Designing a minibinder for the ribosomal silencing factor RsfS

The target is bacterial ribosomal silencing factor RsfS: MKRPPPQTARGLAQLCARIAWEKKADDIVVLHIGVIPNAPAEYFVIASCQTDTHLRAVAEAIEEATRQRGIRNPRREGWEAMQWVLLDYIDVVVHLFRPETRAYYRLERLWGDTPLLRLSEQSKRLYTVSASVPEQTSNAAGSLS

The starting minibinder is: MLTIKEIKEKYPFAFQMNQSLLRNSITRNLKKGKSKEEIKKIVIKQIFMMFKELGAKDVILSEAEKTFEFLYNKVKSQ

Here is the predicted structure of the unmutated complex.
């Protein structure tokens, strides 16, 4: 037996992001919104799922993984429509979107001055994207926040 | 120039997501021991911010207060 459940909000966000990645969700990002005073969470985990069936499978996998680690069940929102699902663990809120719904609301824009983290494919750990994003092509399509 | 009611009708799941985050904010601040009045001030500001992003340029304070009372009571009843 390796490790007990995550001890921190960051660790819980990392677990949720790993499960989403293992289940083939796309465009996985984590926002450290807790840096904002009175933020509604410490971390948002945001991912895209291509179909209703895929979205449900990712959500259920996250819930199962957290349940197996003794973490309380999250509050669910959006479960019926599978266009956008929230799994609310209080300090970590998971947002699973169909891509068109994600593009429509753009959570990253609303919370855009917060640190952005990504999951390393090699280590499976969250890392903060560097303080300045290197200029790539100047086309706006390469920047979303 | 959309009201909160018009945003609910036009963008129902974005509206639902905003309400869910506002409920979460209430829950977290209750756990921190904040009074209803302190939480109200926080959440009213968040309502203005979140609905402004959906195009509600002139959210009326009375609508924000009604929204807060509804959500606060919903959290407290659970």
């Amino acid at each position: 037996m390796k490790r007990p459940p995550p001890q921190t909000a960051r660790g819980l966000a990392q677990l949720c992001a790993r499960i989403a990645w293992e289940k083939k969700a796309d465009d996985i990002v984590v926002l450290h919104i807790g840096v904002i005073p009175n933020a509604p969470a410490e971390y948002f985990v945001i991912a895209s799922c291509q179909t209703d069936t895929h979205l449900r499978a990712v959500a259920e996998a996250i819930e199962e993984a957290t349940r197996q680690r003794g973490i309380r069940n999250p509050r669910r929102e959006g479960w019926e429509a599978m266009q956008w699902v929230l799994l609310d663990y209080i300090d970590v809120v998971v947002h699973l979107f169909r891509p068109e719904t994600r593009a429509y609301y753009r959570l990253e824009r609303l919370w855009g001055d917060t640190p952005l983290l990504r999951l390393s494919e090699q280590s499976k750990r969250l890392y903060t994207v560097s303080a300045s994003v290197p200029e790539q092509t100047s086309n706006a399509a390469g920047s979303l926040s | 120039m959309l009201t909160i009611k018009e945003i609910k009708e036009k963008y129902p799941f974005a509206f639902q997501m905003n309400q869910s985050l506002l409920r979460n904010s209430i829950t977290r601040n209750l756990k921190k021991g904040k009074s209803k009045e302190e939480i109200k001030k926080i959440v009213i500001k968040q309502i203005f911010m979140m609905f402004k992003e959906l195009g509600a340029k002139d959210v009326i304070l009375s609508e924000a207060e009604k929204t807060f009372e509804f959500l606060y009571n919903k959290v407290k009843s659970q």

All structures and effects on binding here come from a prediction model, so they are plausible guesses rather than measurements.

The first variant, Q16->K/E53->H, is predicted to strengthen binding. On binder helix 2, position 16 trades packing against target W84 for a salt bridge with E77. On helix 3, position 53 gives up a salt bridge with target R109, but the histidine hydrogen-bonds to the backbone of Y105 and R106 and rests against R106 and L110. Either substitution could account for the gain, and both are kept.

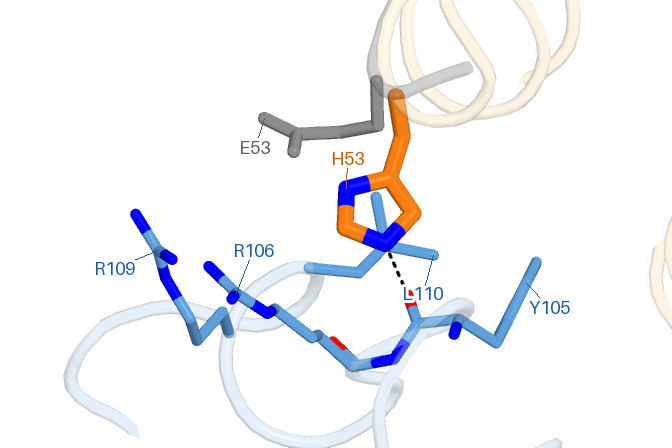
E53->H beside target Y105, R106, R109 and L110, with the old side chain gray, the new one orange and target residues blue. In every panel, a dashed line is a polar contact in that particular model; the text follows the consensus of the predictions, so the two can differ.

With A14->K/L21->F, both on helix 2, predicted affinity falls. A14 lay against target Y105, and L21 against F44, L86 and H95. The binder now sits differently, with K14 at target E77, W84 and L86, and F21 at L110 and W111. The larger side chains may not fit the original arrangement.

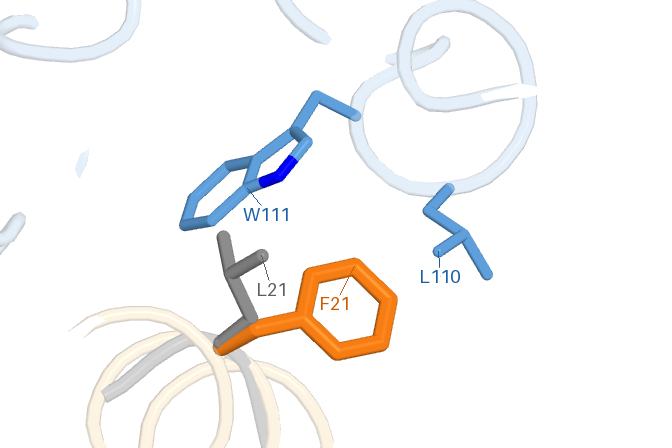
L21->F with target L110 and W111, the old binder overlaid on the new pose.

S25->D/R28->Y is expected to reduce affinity greatly. Position 25 stays against target P40. R28, on helix 2, formed salt bridges with target E42 and D91 and a hydrogen bond to the A39 backbone. Tyrosine covers the same patch and hydrogen-bonds to E42, but the binder shifts. Removing a positive charge and adding a negative one probably suits this acidic site poorly.

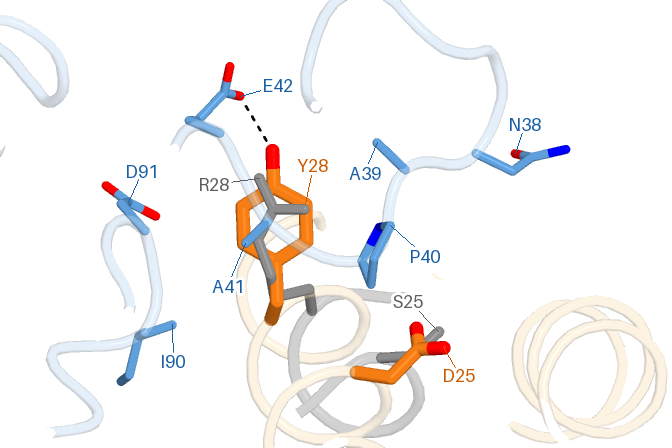
S25->D/R28->Y with target N38 through E42, I90 and D91.

The modelled interaction gets much weaker with M17->E/L21->H. Binder position 17 still meets target E77, W84 and L86, and position 21 still meets F44 and H95. However, polar groups now face a largely hydrophobic surface, and one is an acid next to E77, which is likely costly. Binder K16 also loses its salt bridge.

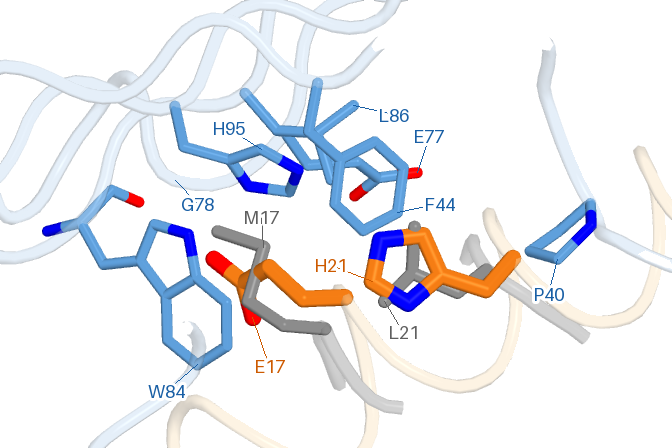
M17->E/L21->H among target P40, F44, E77, W84, L86 and H95.

N29->H/H53->I is predicted to be very harmful. Binder N29 only grazed target N38, and its replacement finds no lasting partner. I53 lies against target L110 and W111, but its side chain cannot make the histidine's hydrogen bonds. That may be the larger problem, although binder N24 also loses its bonds to the target backbone.

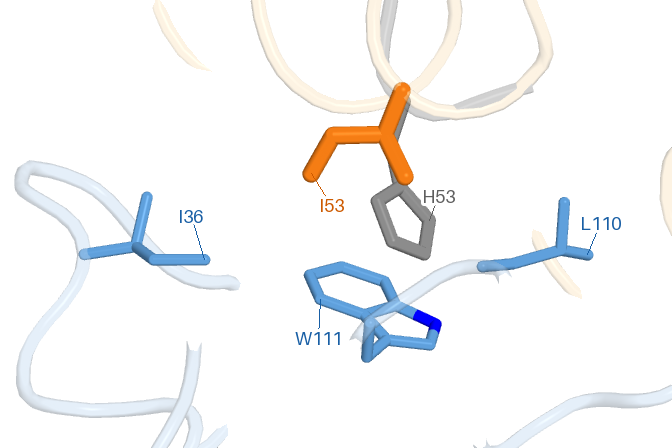
H53->I with target I36, L110 and W111, the old binder overlaid on the new pose.

Predicted affinity falls sharply for L21->V/H53->R. The shorter valine touches target P40 in place of F44, L86 and H95. The long arginine leaves target Y105 and R106, bonding to the L110 backbone and pairing with D113 as the binder shifts. A new salt bridge apparently cannot make up for the contacts surrendered.

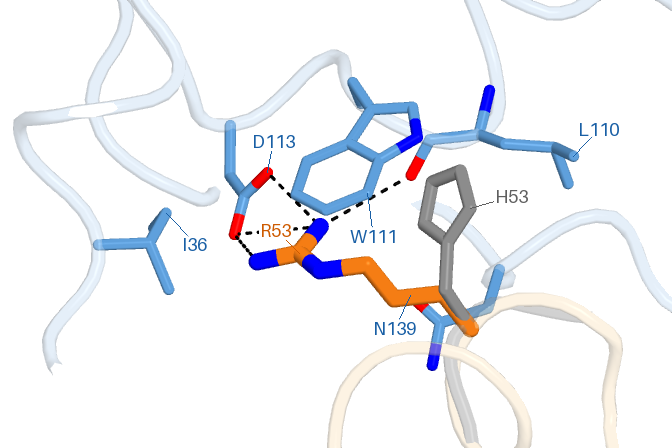
H53->R with target I36, L110, W111 and D113, the old binder overlaid on the new pose.

N18->T/H53->N is predicted to weaken binding considerably. Neither residue at binder position 18 engages the target consistently. N53 stays on target L110 but hydrogen-bonds to R109 instead of the Y105 and R106 backbone. This suggests that histidine's particular shape and reach matter, beyond its being polar.

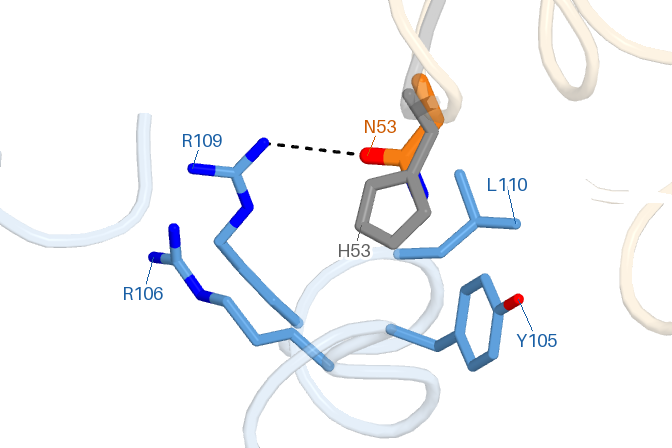
H53->N beside target Y105, R106, R109 and L110.

For N24->Y/N29->L, the modelled interaction gets far weaker. N24, on helix 2, hydrogen-bonded to the backbone of target P40 and I90. The tyrosine ends up at target L110 in a different binding arrangement, while binder L29 has no stable contact. An aromatic ring may be too bulky for the asparagine's site.

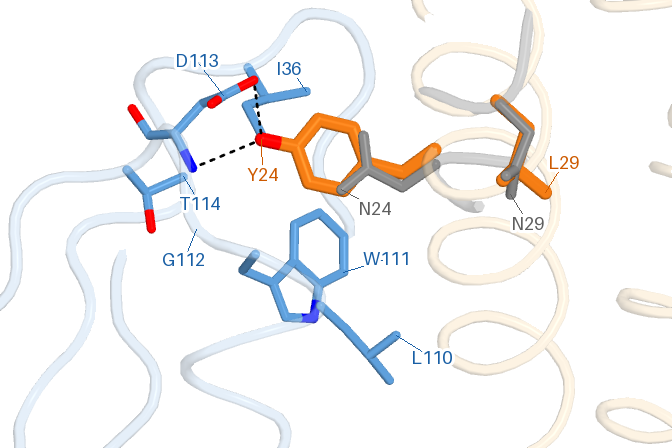
N24->Y/N29->L with target I36 and L110 through T114, the old binder overlaid on the new pose.

S25->M/R28->D is expected to reduce affinity severely. The binder cannot be placed reliably, so there are no new contacts to interpret. Repulsion is a plausible cause, since an acid replaces the arginine that paired with target E42 and D91, but the larger residue at binder position 25 could contribute.

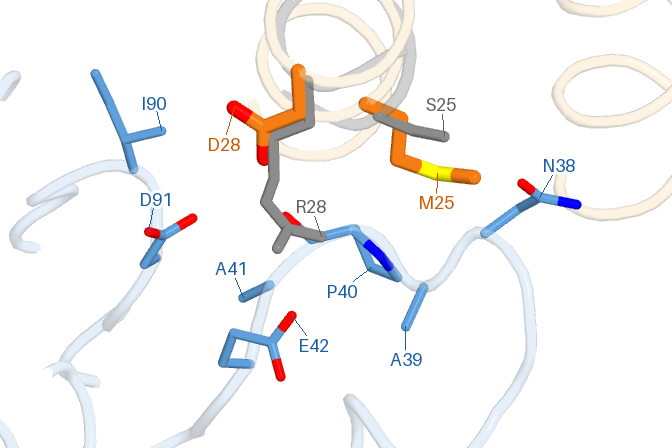
S25->M/R28->D overlaid on the earlier design's pose, with target N38 through E42, I90 and D91.

L21->V/N24->P is predicted to be strongly harmful. Valine retains target F44 but no longer reaches L86 or H95. Proline sits against target D88 without the asparagine's hydrogen bonds, and it may also distort helix 2, because it lacks the backbone NH that a helix relies on.

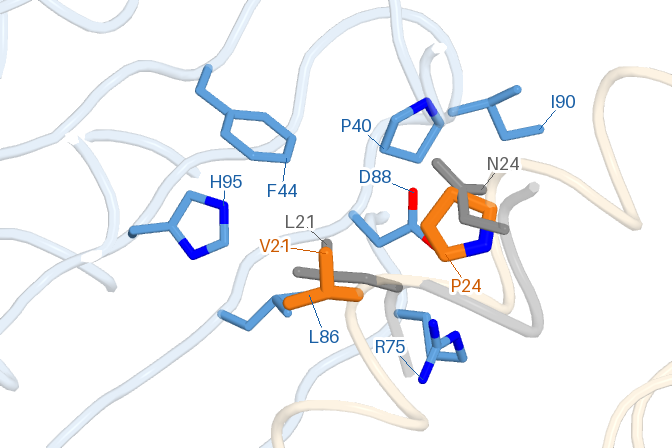
L21->V/N24->P among target P40, F44, L86, D88, I90 and H95.

With K16->L/N29->S, predicted affinity rises. L16 gives up the salt bridge and only brushes target E77 and G78, and binder S29 holds no contact, so the substituted sites do not explain the gain. Elsewhere, binder Y11 and F13 gain packing against target Y105, and F13 against Q83, while binder L21 and K34 lose contacts. This becomes the best design so far.

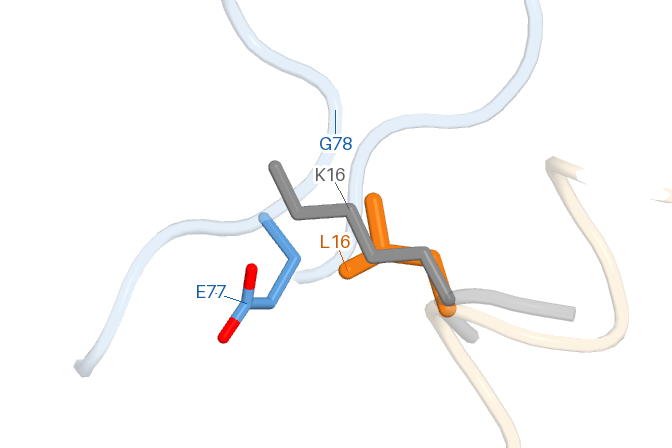
K16->L next to target E77 and G78.

A14->L/R28->N is predicted to weaken binding greatly. Position 14 remains against target Y105. The short, neutral N28 scarcely reaches target A39 and P40, and both salt bridges and the bond to the A39 backbone disappear. Losing the arginine's length and charge is the likelier cause.

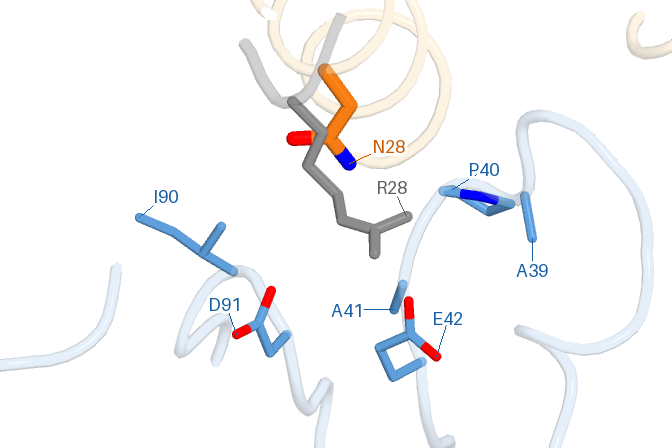
R28->N with target A39 through E42, I90 and D91.

L16->K/S25->T is expected to enhance affinity. The restored lysine lies against target E77, this time without a salt bridge. Threonine, like the serine before it, only skims target N38, A39 and P40. These small differences do not reveal which substitution helps. Both are carried forward, along with S29 and H53.

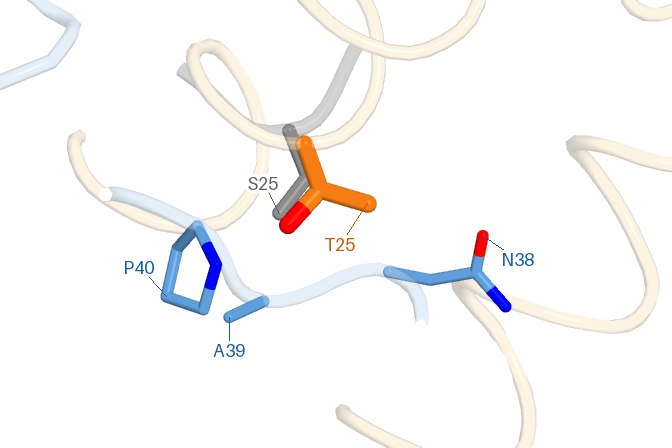
S25->T beside target N38, A39 and P40.

The modelled interaction gets weaker with I42->L/M49->Y, both on helix 3. Position 42 keeps its contact with target N38. M49 lay across target L110 and W111, whereas tyrosine retains only L110 of that pair. Flexible methionine may follow this hydrophobic surface better than a rigid ring.

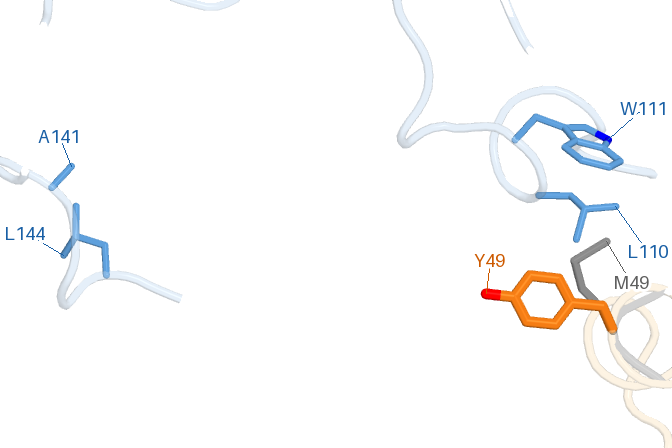
M49->Y with target L110, W111, A141 and L144.

For A14->I/N24->F, predicted affinity falls steeply. In the best design so far, N24 hydrogen-bonds to target R75, D88 and the P40 backbone. Phenylalanine cannot do this and lands on target L110 as the binder shifts, while I14 moves from target Y105 to E77, W84 and L86. Added bulk at either position could be responsible.

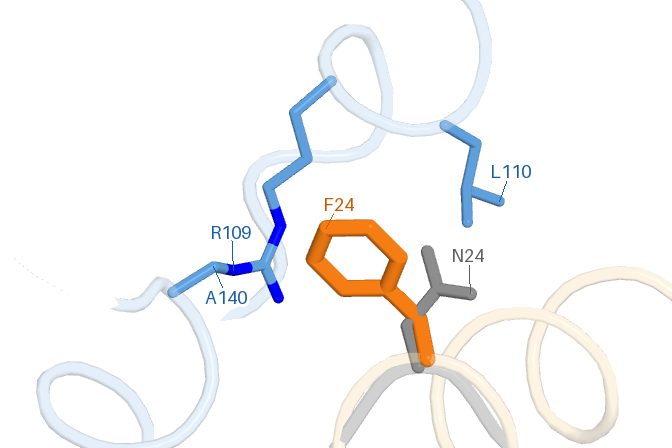
N24->F with target R109, L110 and A140, the old binder overlaid on the new pose.

Q46->L/H53->K is expected to reduce affinity by a wide margin. Leucine loses the glutamine's hydrogen bond to the backbone of target N38. Lysine keeps target L110 but loses the bonds to Y105 and R106. Helix 3 thus gives up two polar attachment points at once, which probably explains the drop.

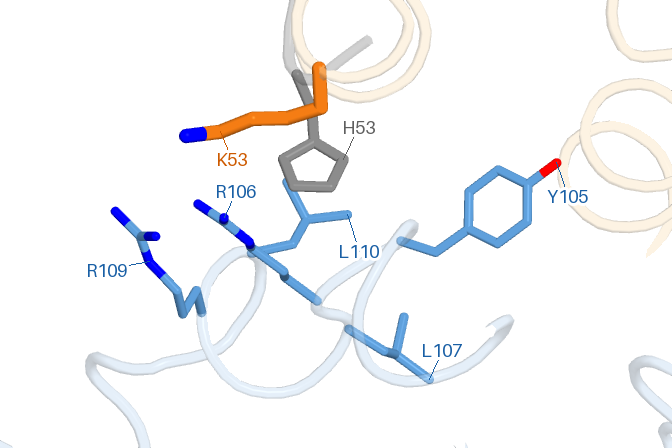
H53->K beside target Y105, R106, L107, R109 and L110.

K10->W/N24->I is predicted to be highly harmful. On helix 1, the backbone of K10 hydrogen-bonded to target Y104, whereas W10 makes no persistent contact. I24 sits against target P40 and D88 without any of the asparagine's hydrogen bonds, suggesting that filling this site is not enough.

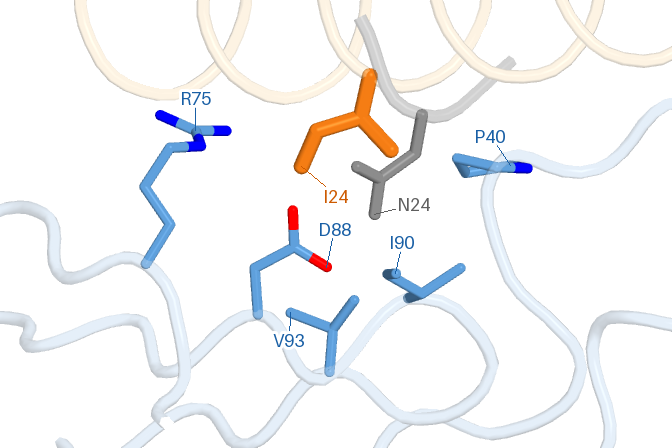
N24->I among target P40, R75, D88, I90 and V93.

The best design overall carries Q16->K/S25->T/N29->S/E53->H and is predicted to bind far more strongly than the starting design, with a confidently modelled interface.

Its sequence is: MLTIKEIKEKYPFAFKMNQSLLRNTITRSLKKGKSKEEIKKIVIKQIFMMFKHLGAKDVILSEAEKTFEFLYNKVKSQ

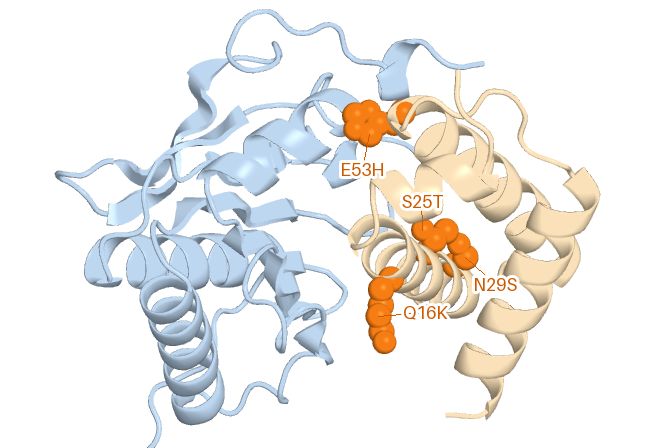
The final complex, with the target pale blue, the binder pale orange and the side chains changed from the start as orange spheres.

Against RsfS, the predictions favor three polar anchors on the binder: an arginine at 28 to pair with target E42 and D91, a compact asparagine at 24 to hydrogen-bond with target R75, D88 and the P40 backbone, and a histidine at 53 to engage the backbone of target Y105 and R106. Every variant that replaces one of these has much lower predicted affinity, though each also carries a second substitution. Binder Q46 adds a bond to the backbone of target N38.

Around those anchors, the predictions favor moderately sized hydrophobic side chains: M17 on target W84 and L86, L21 on target P40, F44 and V93, and M49 on target L110 and W111. Binder Y11, F13 and A14 cover target Y105, while position 16 accepts either lysine or leucine. The changes to avoid appear to be acids near the target's E42, D91 or E77, aromatic or nonpolar residues at binder position 24, and rings or a shorter side chain at 21.